# Side-chain substitutions in a minibinder for a bacterial MOSC domain-containing protein

The target is a MOSC domain-containing protein from bacteria.

Target sequence: MREVDEARATVGRGLEGDRWRGRANGKRQVSLIQAEHLPVIARLLGREAVPPALVRRNLVVGGVNLEALRRLRFRIGEVVLEGSGACAPCAKMDDALGPGGFIAMMGMGGIVARVLEGGRLRVGDPIEALGWPD

Starting binder sequence: DNTGVSEEELLYMAKNAGGGASYEEKYRVVEEQRAAAVEFYNSLDPSSPEYAMEAEIMRRVIRLKERRLAAVAMFI

Backbone model:
């Protein structure tokens, strides 16, 4: 598992160096998961921890209700994002987490977003809600 | 409603999630996870500065599991 303390986001593409598989200018350029949900998912599964890489999430975000941002524009560091909805667990989640993994992630899978303004973001950058799109 | 999951999503997941597992097995898994969520909620320290957020998360999780139990039961 690789941990970094900063990353760059590119409008229309997501995070540099990520294994991004969506279309250019798609709605799912960056995946985010709420830090406070990871211990809960782990407890539901009887695990000590669920690292974000195991569930294929790009950004771990704490101290905010991430679900409230799923339809909003928001800033992290230099980057402006627009929530594109919930990040549904994929059918392969049970392969990664074991039996019940998909079910445990339900409602806690985080959100996907697109990058509206690129730039640098770093561990500890605050999150600021900017309002509704358009 | 603070669950973040729509009724349509709940019904879709109740019908389709869990691969080939029977609806009875899906129900059992959700029931076990609800029990674990209740235990986690009861373990929270009310004097912790994080308590308000953690408690709200756990109340939402427990309610979501209750809603999912009802939804899966429709297919049994």
């Amino acid at each position: 598992m690789r941990e970094v303390d900063e990353a760059r986001a590119t409008v229309g593409r997501g995070l540099e160096g990520d294994r991004w598989r969506g279309r250019a200018n798609g709605k799912r350029q960056v995946s985010l998961i709420q830090a406070e949900h990871l211990p809960v998912i782990a407890r539901l599964l009887g695990r000590e921890a669920v690292p974000p890489a195991l569930v294929r999430r790009n950004l771990v975000v704490g101290g905010v209700n991430l679900e409230a941002l799923r339809r909003l524009r928001f800033r992290i560091g230099e980057v402006v994002l627009e929530g594109s909805g919930a990040c549904a667990p994929c059918a392969k989640m049970d392969d990664a987490l074991g039996p019940g993994g998909f079910i445990a992630m339900m409602g806690m899978g985080g959100i996907v977003a697109r990058v509206l303004e690129g730039g640098r973001l770093r561990v500890g950058d605050p999150i600021e809600a900017l309002g509704w799109p358009d | 409603d603070n669950t973040g999951v729509s009724e349509e999503e709940l019904l879709y997941m109740a019908k389709n999630a869990g691969g080939g597992a029977s609806y009875e097995e899906k129900y059992r898994v959700v029931e076990e996870q609800r029990a674990a969520a209740v235990e986690f909620y009861n373990s929270l320290d009310p004097s912790s500065p994080e308590y308000a957020m953690e408690a709200e998360i756990m109340r939402r999780v427990i309610r979501l599991k209750e809603r999912r139990l009802a939804a899966v039961a429709m297919f049994i």

Nothing here was measured; every structure and every effect on binding is a computed prediction.

## Trial 1. Gly18Phe and Gln33Met

In the prediction, Gly18Phe with Gln33Met seems to hurt binding severely. In the parent, here the starting design, Gln33 on helix 2 rests against target Leu44 and Ala104 and hydrogen-bonds to the backbone of target Gly100. The binder's Gly18 lies in a loop and makes no lasting contact.

The variant cannot be placed on the target with confidence. Methionine lacks glutamine's hydrogen-bonding amide, and phenylalanine restricts a loop more than glycine does, so either substitution could be responsible. Neither is kept.

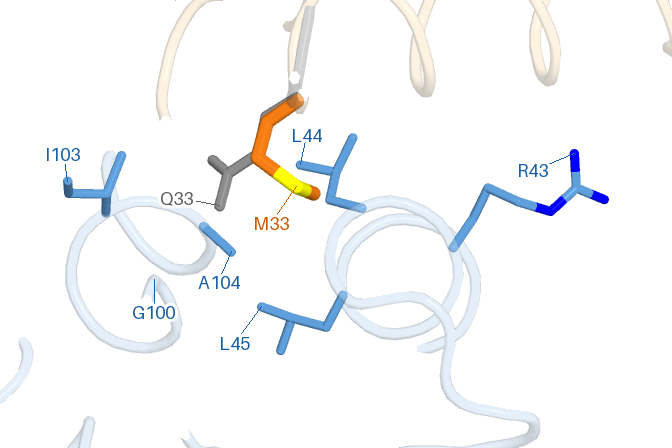
Gln33Met overlaid on the parent's pose, with the old side chain in gray, the new one in orange, and target Arg43, Leu44, Leu45, Gly100, Ile103 and Ala104 in blue. Each close-up shows one of several predicted models, with close polar atoms joined by dashes; a bond that most other predictions lack is treated as absent in the text.

## Trial 2. Val61Leu

The Val61Leu mutant is predicted to bind the target far less avidly than the parent. Val61, on binder helix 3, sits against target Met108, but with leucine there no reliable complex emerges. Both side chains are hydrophobic, which suggests a problem of fit: the site may have no room for leucine's longer reach. Valine stays.

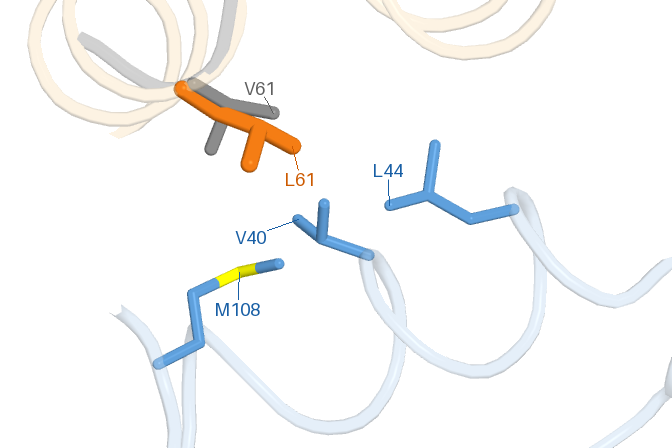
Val61Leu overlaid on the parent's pose, with target Val40, Leu44 and Met108.

## Trial 3. Arg60Ile

The Arg60Ile variant's modelled engagement with the target fades sharply. In the parent, Arg60 reaches from helix 3 to hydrogen-bond with the backbone of target Gly107. Isoleucine is shorter and its side chain has no donor, so loss of that bond is a plausible reason why the variant finds no well-defined position. The parent is retained.

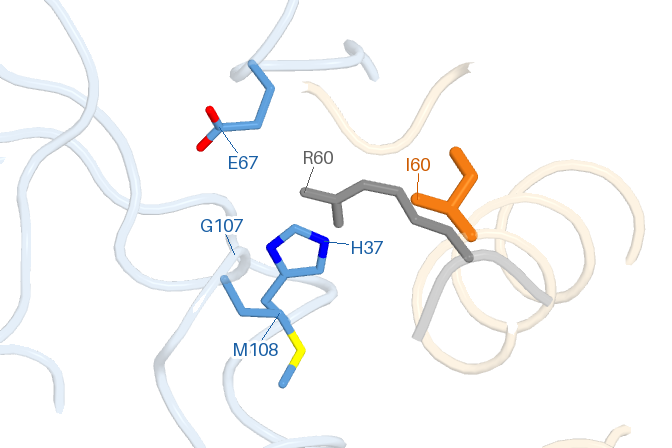
Arg60Ile with target His37, Glu67, Gly107 and Met108.

## Trial 4. Phe40Asp

Phe40Asp seems to do great harm to predicted binding. The binder's Phe40, on helix 2, lays its ring against target Val40 and Arg43, whereas the aspartate variant yields no trustworthy complex. A carboxylate could in principle pair with that arginine, but the nonpolar surface of the ring appears to matter more. The substitution is dropped.

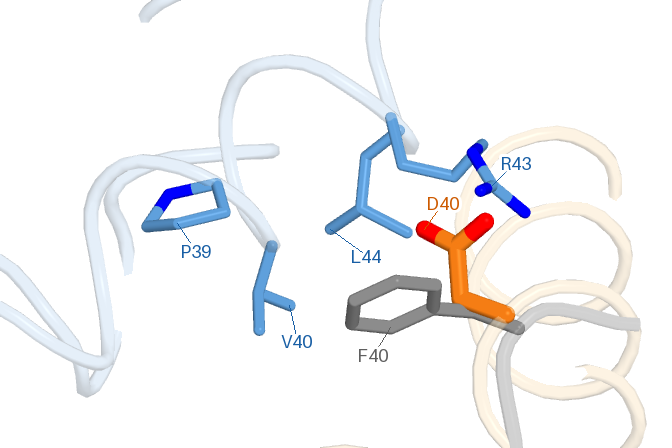
Phe40Asp overlaid on the parent's pose, with target Pro39, Val40, Arg43 and Leu44.

## Trial 5. Ala37Ile and Met58Asn

The mutant carrying Ala37Ile and Met58Asn is expected to bind much less avidly than the parent. Before the change, Ala37 on binder helix 2 just grazes target Leu44, and Met58 on helix 3 contacts target Val40. Afterward, the binder's placement is uncertain. Isoleucine may crowd a space suited to alanine, or asparagine may be too short and polar for the valine it faces. The trial cannot separate these effects, and both substitutions are discarded.

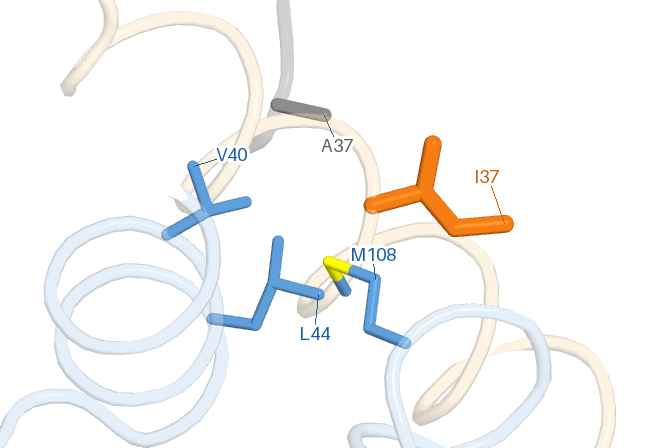
Ala37Ile overlaid on the parent's pose, with target Val40, Leu44 and Met108.

## Trial 6. Met58Leu

The Met58Leu variant's predicted engagement with the target intensifies. Leu58 meets target Val40 just as methionine did, so the contacts alone do not explain the gain. Leucine is similar in size and also nonpolar, but it has fewer rotatable bonds and may give up less freedom on settling into place. This variant becomes the parent.

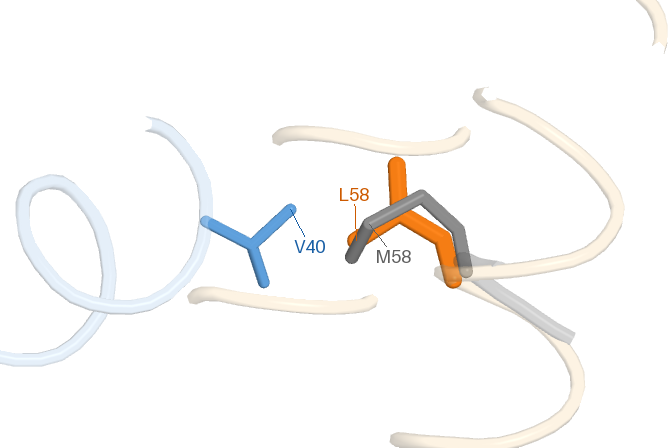
Met58Leu with target Val40.

## Trial 7. Ile57Arg

As modelled, Ile57Arg seems to hurt binding badly. Ile57, on binder helix 3, lies against target Glu36 and His37. The glutamate might look like a partner for arginine, yet the variant has no dependable binding position. Polar residues also offer carbon surfaces for packing, and a compact hydrophobic side chain may cover these better than a long, charged one. Isoleucine stays.

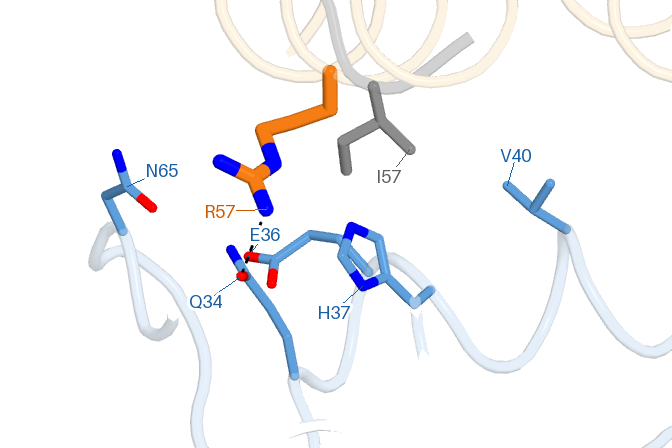
Ile57Arg with target Gln34, Glu36, His37, Val40 and Asn65.

## Trial 8. Tyr12Ser and Met53Ile

The mutant with Tyr12Ser and Met53Ile should, by prediction, bind about as well as the parent. Position 12 on binder helix 1 makes no persistent target contact as either tyrosine or serine. On helix 3, Met53 touches target Glu36 and Gly63, while Ile53 keeps only the contact with Glu36. Reaching the glycine therefore appears dispensable. With no clear gain, the parent stands.

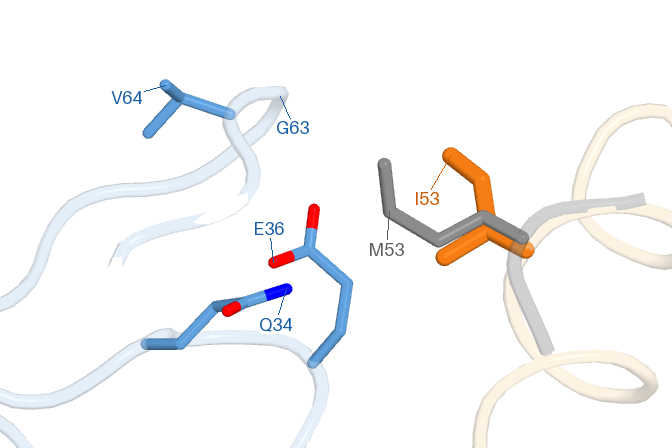
Met53Ile with target Gln34, Glu36, Gly63 and Val64.

## Trial 9. Thr3Val and Ala36Thr

With Thr3Val and Ala36Thr, computed engagement with the target remains roughly steady. Binder position 3 is in a loop and has no stable contact before or after. On helix 2, Ala36 meets target Leu44, and the larger threonine extends to target Arg43 as well. The site seems to accept a little more bulk without rewarding it. Neither substitution is carried forward.

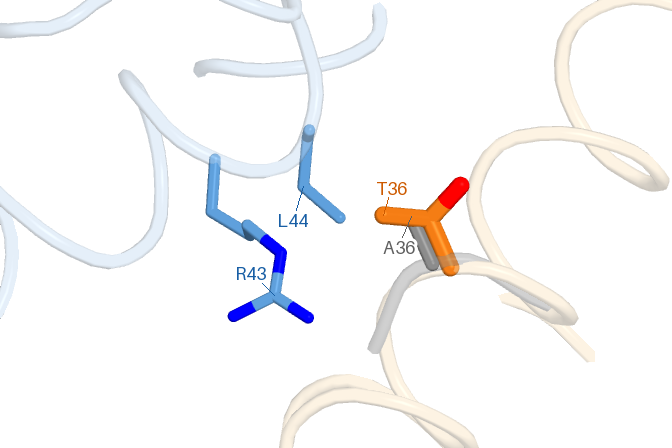
Ala36Thr with target Arg43 and Leu44.

## Trial 10. Met13Asn and Val61Trp

Together, Met13Asn and Val61Trp seem to weaken predicted binding drastically. In the parent, Met13 on helix 1 nestles against target Phe102 and Met106, and Val61 against target Met108. The variant gives no convincing complex.

Tryptophan is far larger than the leucine of trial 2, so crowding at position 61 would fit both results. However, asparagine also puts a polar group beside a hydrophobic patch, and the share of each is unknown. Both are rejected.

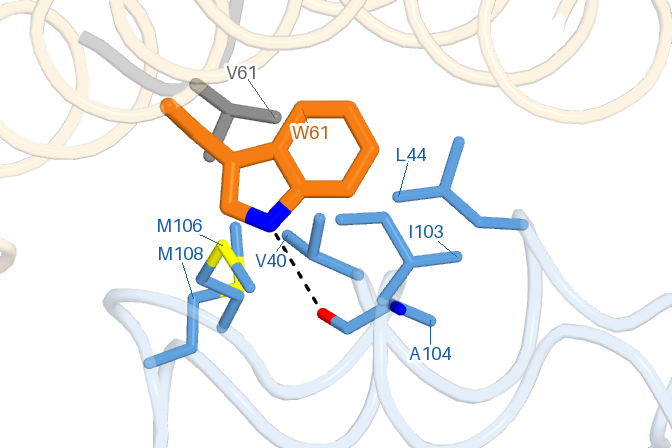
Val61Trp with target Val40, Leu44, Ile103, Ala104, Met106 and Met108.

## Trial 11. Ala36Leu and Ile57Ala

The mutant combining Ala36Leu and Ile57Ala is predicted to bind far less avidly than the parent. The parent's Ala36 contacts target Leu44, and its Ile57 contacts target Glu36 and His37; the variant's arrangement is too uncertain to assign contacts. Alanine removes most of the packing surface at position 57, while leucine may exceed the room that threonine found at position 36. Either could explain the loss, and the parent is unchanged.

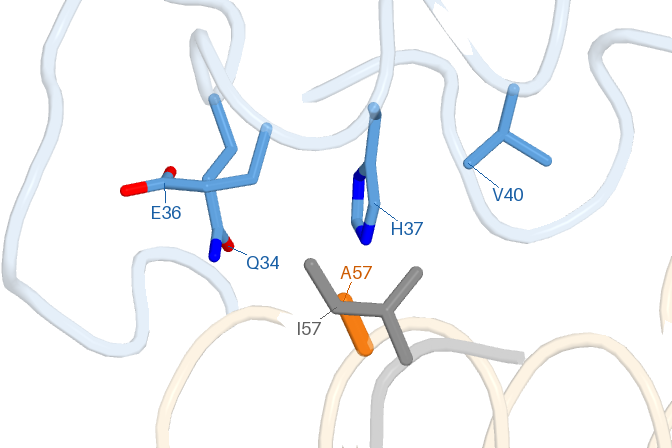
Ile57Ala with target Gln34, Glu36, His37 and Val40.

## Trial 12. Met53Arg and Ile57Leu

With Met53Arg and Ile57Leu, modelled engagement falls away steeply. The parent's Met53 rests on target Glu36 and Gly63, but Arg53 only brushes the glutamate. Binder Leu57 keeps isoleucine's contacts with target Glu36 and His37 and adds target Val40, which binder Val61 now also reaches.

New contacts thus need not mean a better design. Lost packing at position 53 may outweigh them, or leucine's different branching may suit position 57 poorly. Neither substitution is kept.

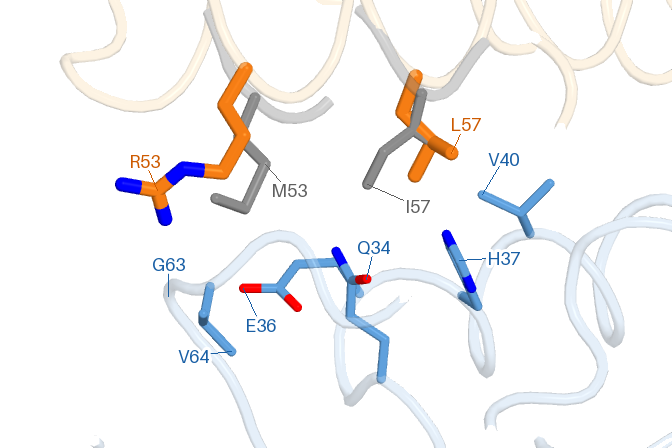
Ile57Leu and Met53Arg with target Gln34, Glu36, His37, Val40, Gly63 and Val64.

## Trial 13. Ala21Met and Arg68Gln

Together, Ala21Met and Arg68Gln seem to help predicted binding greatly. On binder helix 3, Arg68 leans on target Met106, whereas Gln68 hydrogen-bonds to the backbone of target Ile103. In a binder loop, Ala21 has no lasting contact, and Met21 lightly touches target Gly100 and Ile103. Elsewhere, binder Tyr12 now meets target Phe102, and binder Met13 and Lys26 close against target Ile103.

The shorter, neutral glutamine may let the binder settle more snugly around this hydrophobic patch, although neither substitution is tested alone. Both pass into the new parent, alongside Leu58.

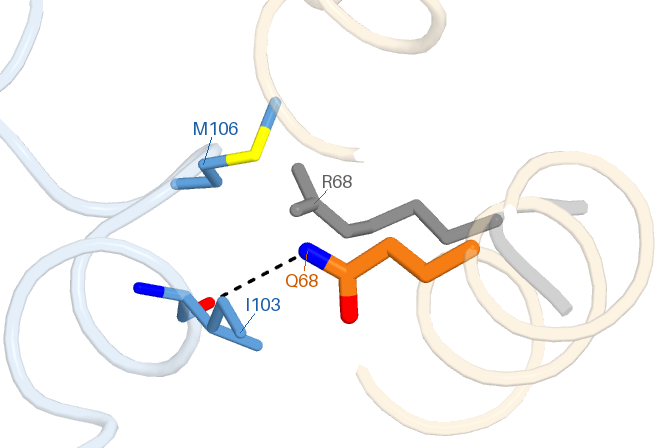
Arg68Gln with target Ile103 and Met106.

## Trial 14. Val5Ile and Met21Asn

The mutant bearing Val5Ile and Met21Asn is expected to bind much as the parent does. Val5, in a binder loop, touches target Met106, and isoleucine adds target Gly107. Asn21 gives up methionine's light contacts, and binder Lys26 loses its contact with target Ile103.

This hints that Gln68 matters more than Met21 in trial 13, though Ile5 could be offsetting a loss. The parent is retained.

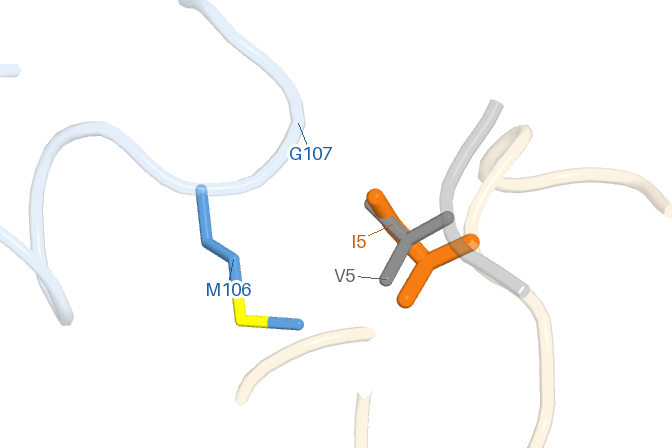
Val5Ile with target Met106 and Gly107.

## Trial 15. Phe40Tyr

The Phe40Tyr variant's predicted engagement holds about steady. Binder Tyr40 covers target Val40 and Arg43 as phenylalanine does. Set beside the aspartate of trial 4, this suggests that the ring provides the useful packing and that an added hydroxyl makes little difference. Phenylalanine stays.

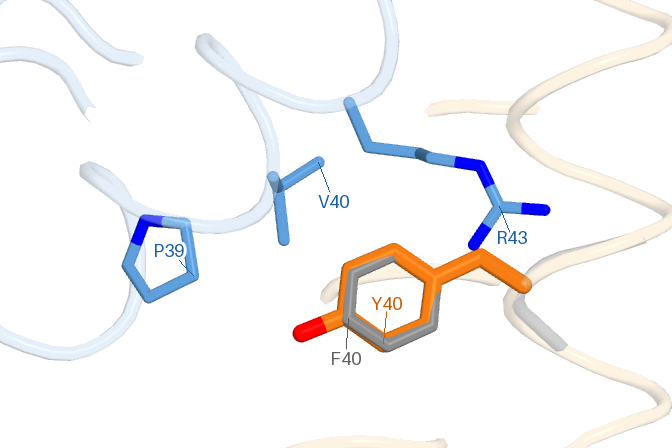
Phe40Tyr with target Pro39, Val40 and Arg43.

## Trial 16. Pro49Lys

Pro49Lys seems not to matter for computed binding. Position 49 lies in the loop between binder helices 2 and 3, and neither residue makes a sustained contact with the target. The added charge and backbone freedom are probably too remote from the interface to count. The substitution is not adopted.

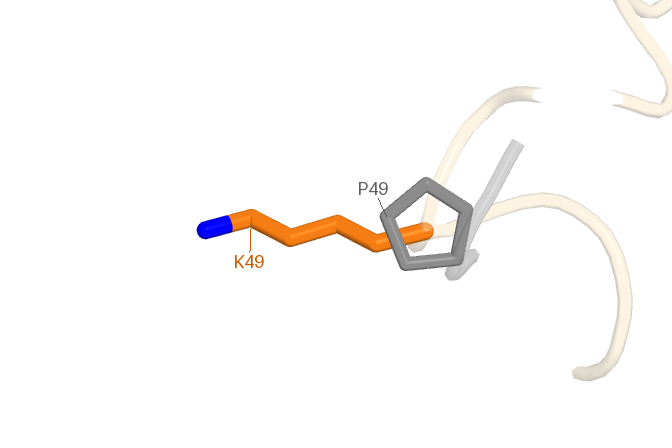
Pro49Lys, with no target residue near enough to be drawn.

## What the target wants from a binder

The best design overall is that of trial 13, which carries Ala21Met, Met58Leu and Arg68Gln. It ranks far above the starting design, and its interface is predicted with confidence.

Final binder sequence: DNTGVSEEELLYMAKNAGGGMSYEEKYRVVEEQRAAAVEFYNSLDPSSPEYAMEAEILRRVIRLKERQLAAVAMFI

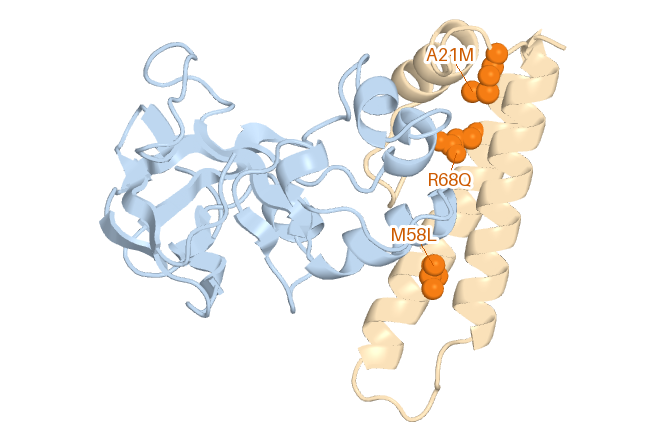
The whole final complex, with the target in pale blue, the binder in pale orange and the side chains that differ from the start as orange spheres.

The predictions favor nonpolar cover for target Phe102, Ile103, Met106 and Met108, supplied by binder Val5, Tyr12, Met13, Ala17, Val30, Val61 and Leu64. They also favor hydrogen bonds to the backbone of this patch, from binder Gln33 to target Gly100 and from binder Lys65 and Gln68 to target Ile103. Arginine is strongly preferred to isoleucine at binder position 60, although its initial bond to target Gly107 is not among the final design's steady contacts.

Along the target helix from Glu36 to Leu44, the favored binder has an aromatic ring at position 40, isoleucine at 57 and leucine at 58. It accepts alanine or threonine at 36 and methionine or isoleucine at 53. Its loop positions 3, 5 and 49 tolerate the changes tried.

The predictions most clearly disfavor extra bulk at binder position 61, a charged residue in place of Phe40 or Ile57, and a short nonpolar one in place of Arg60. Replacing binder Gln33 with methionine, or putting asparagine at 13 or 58, also looks risky, though that evidence comes only from paired substitutions.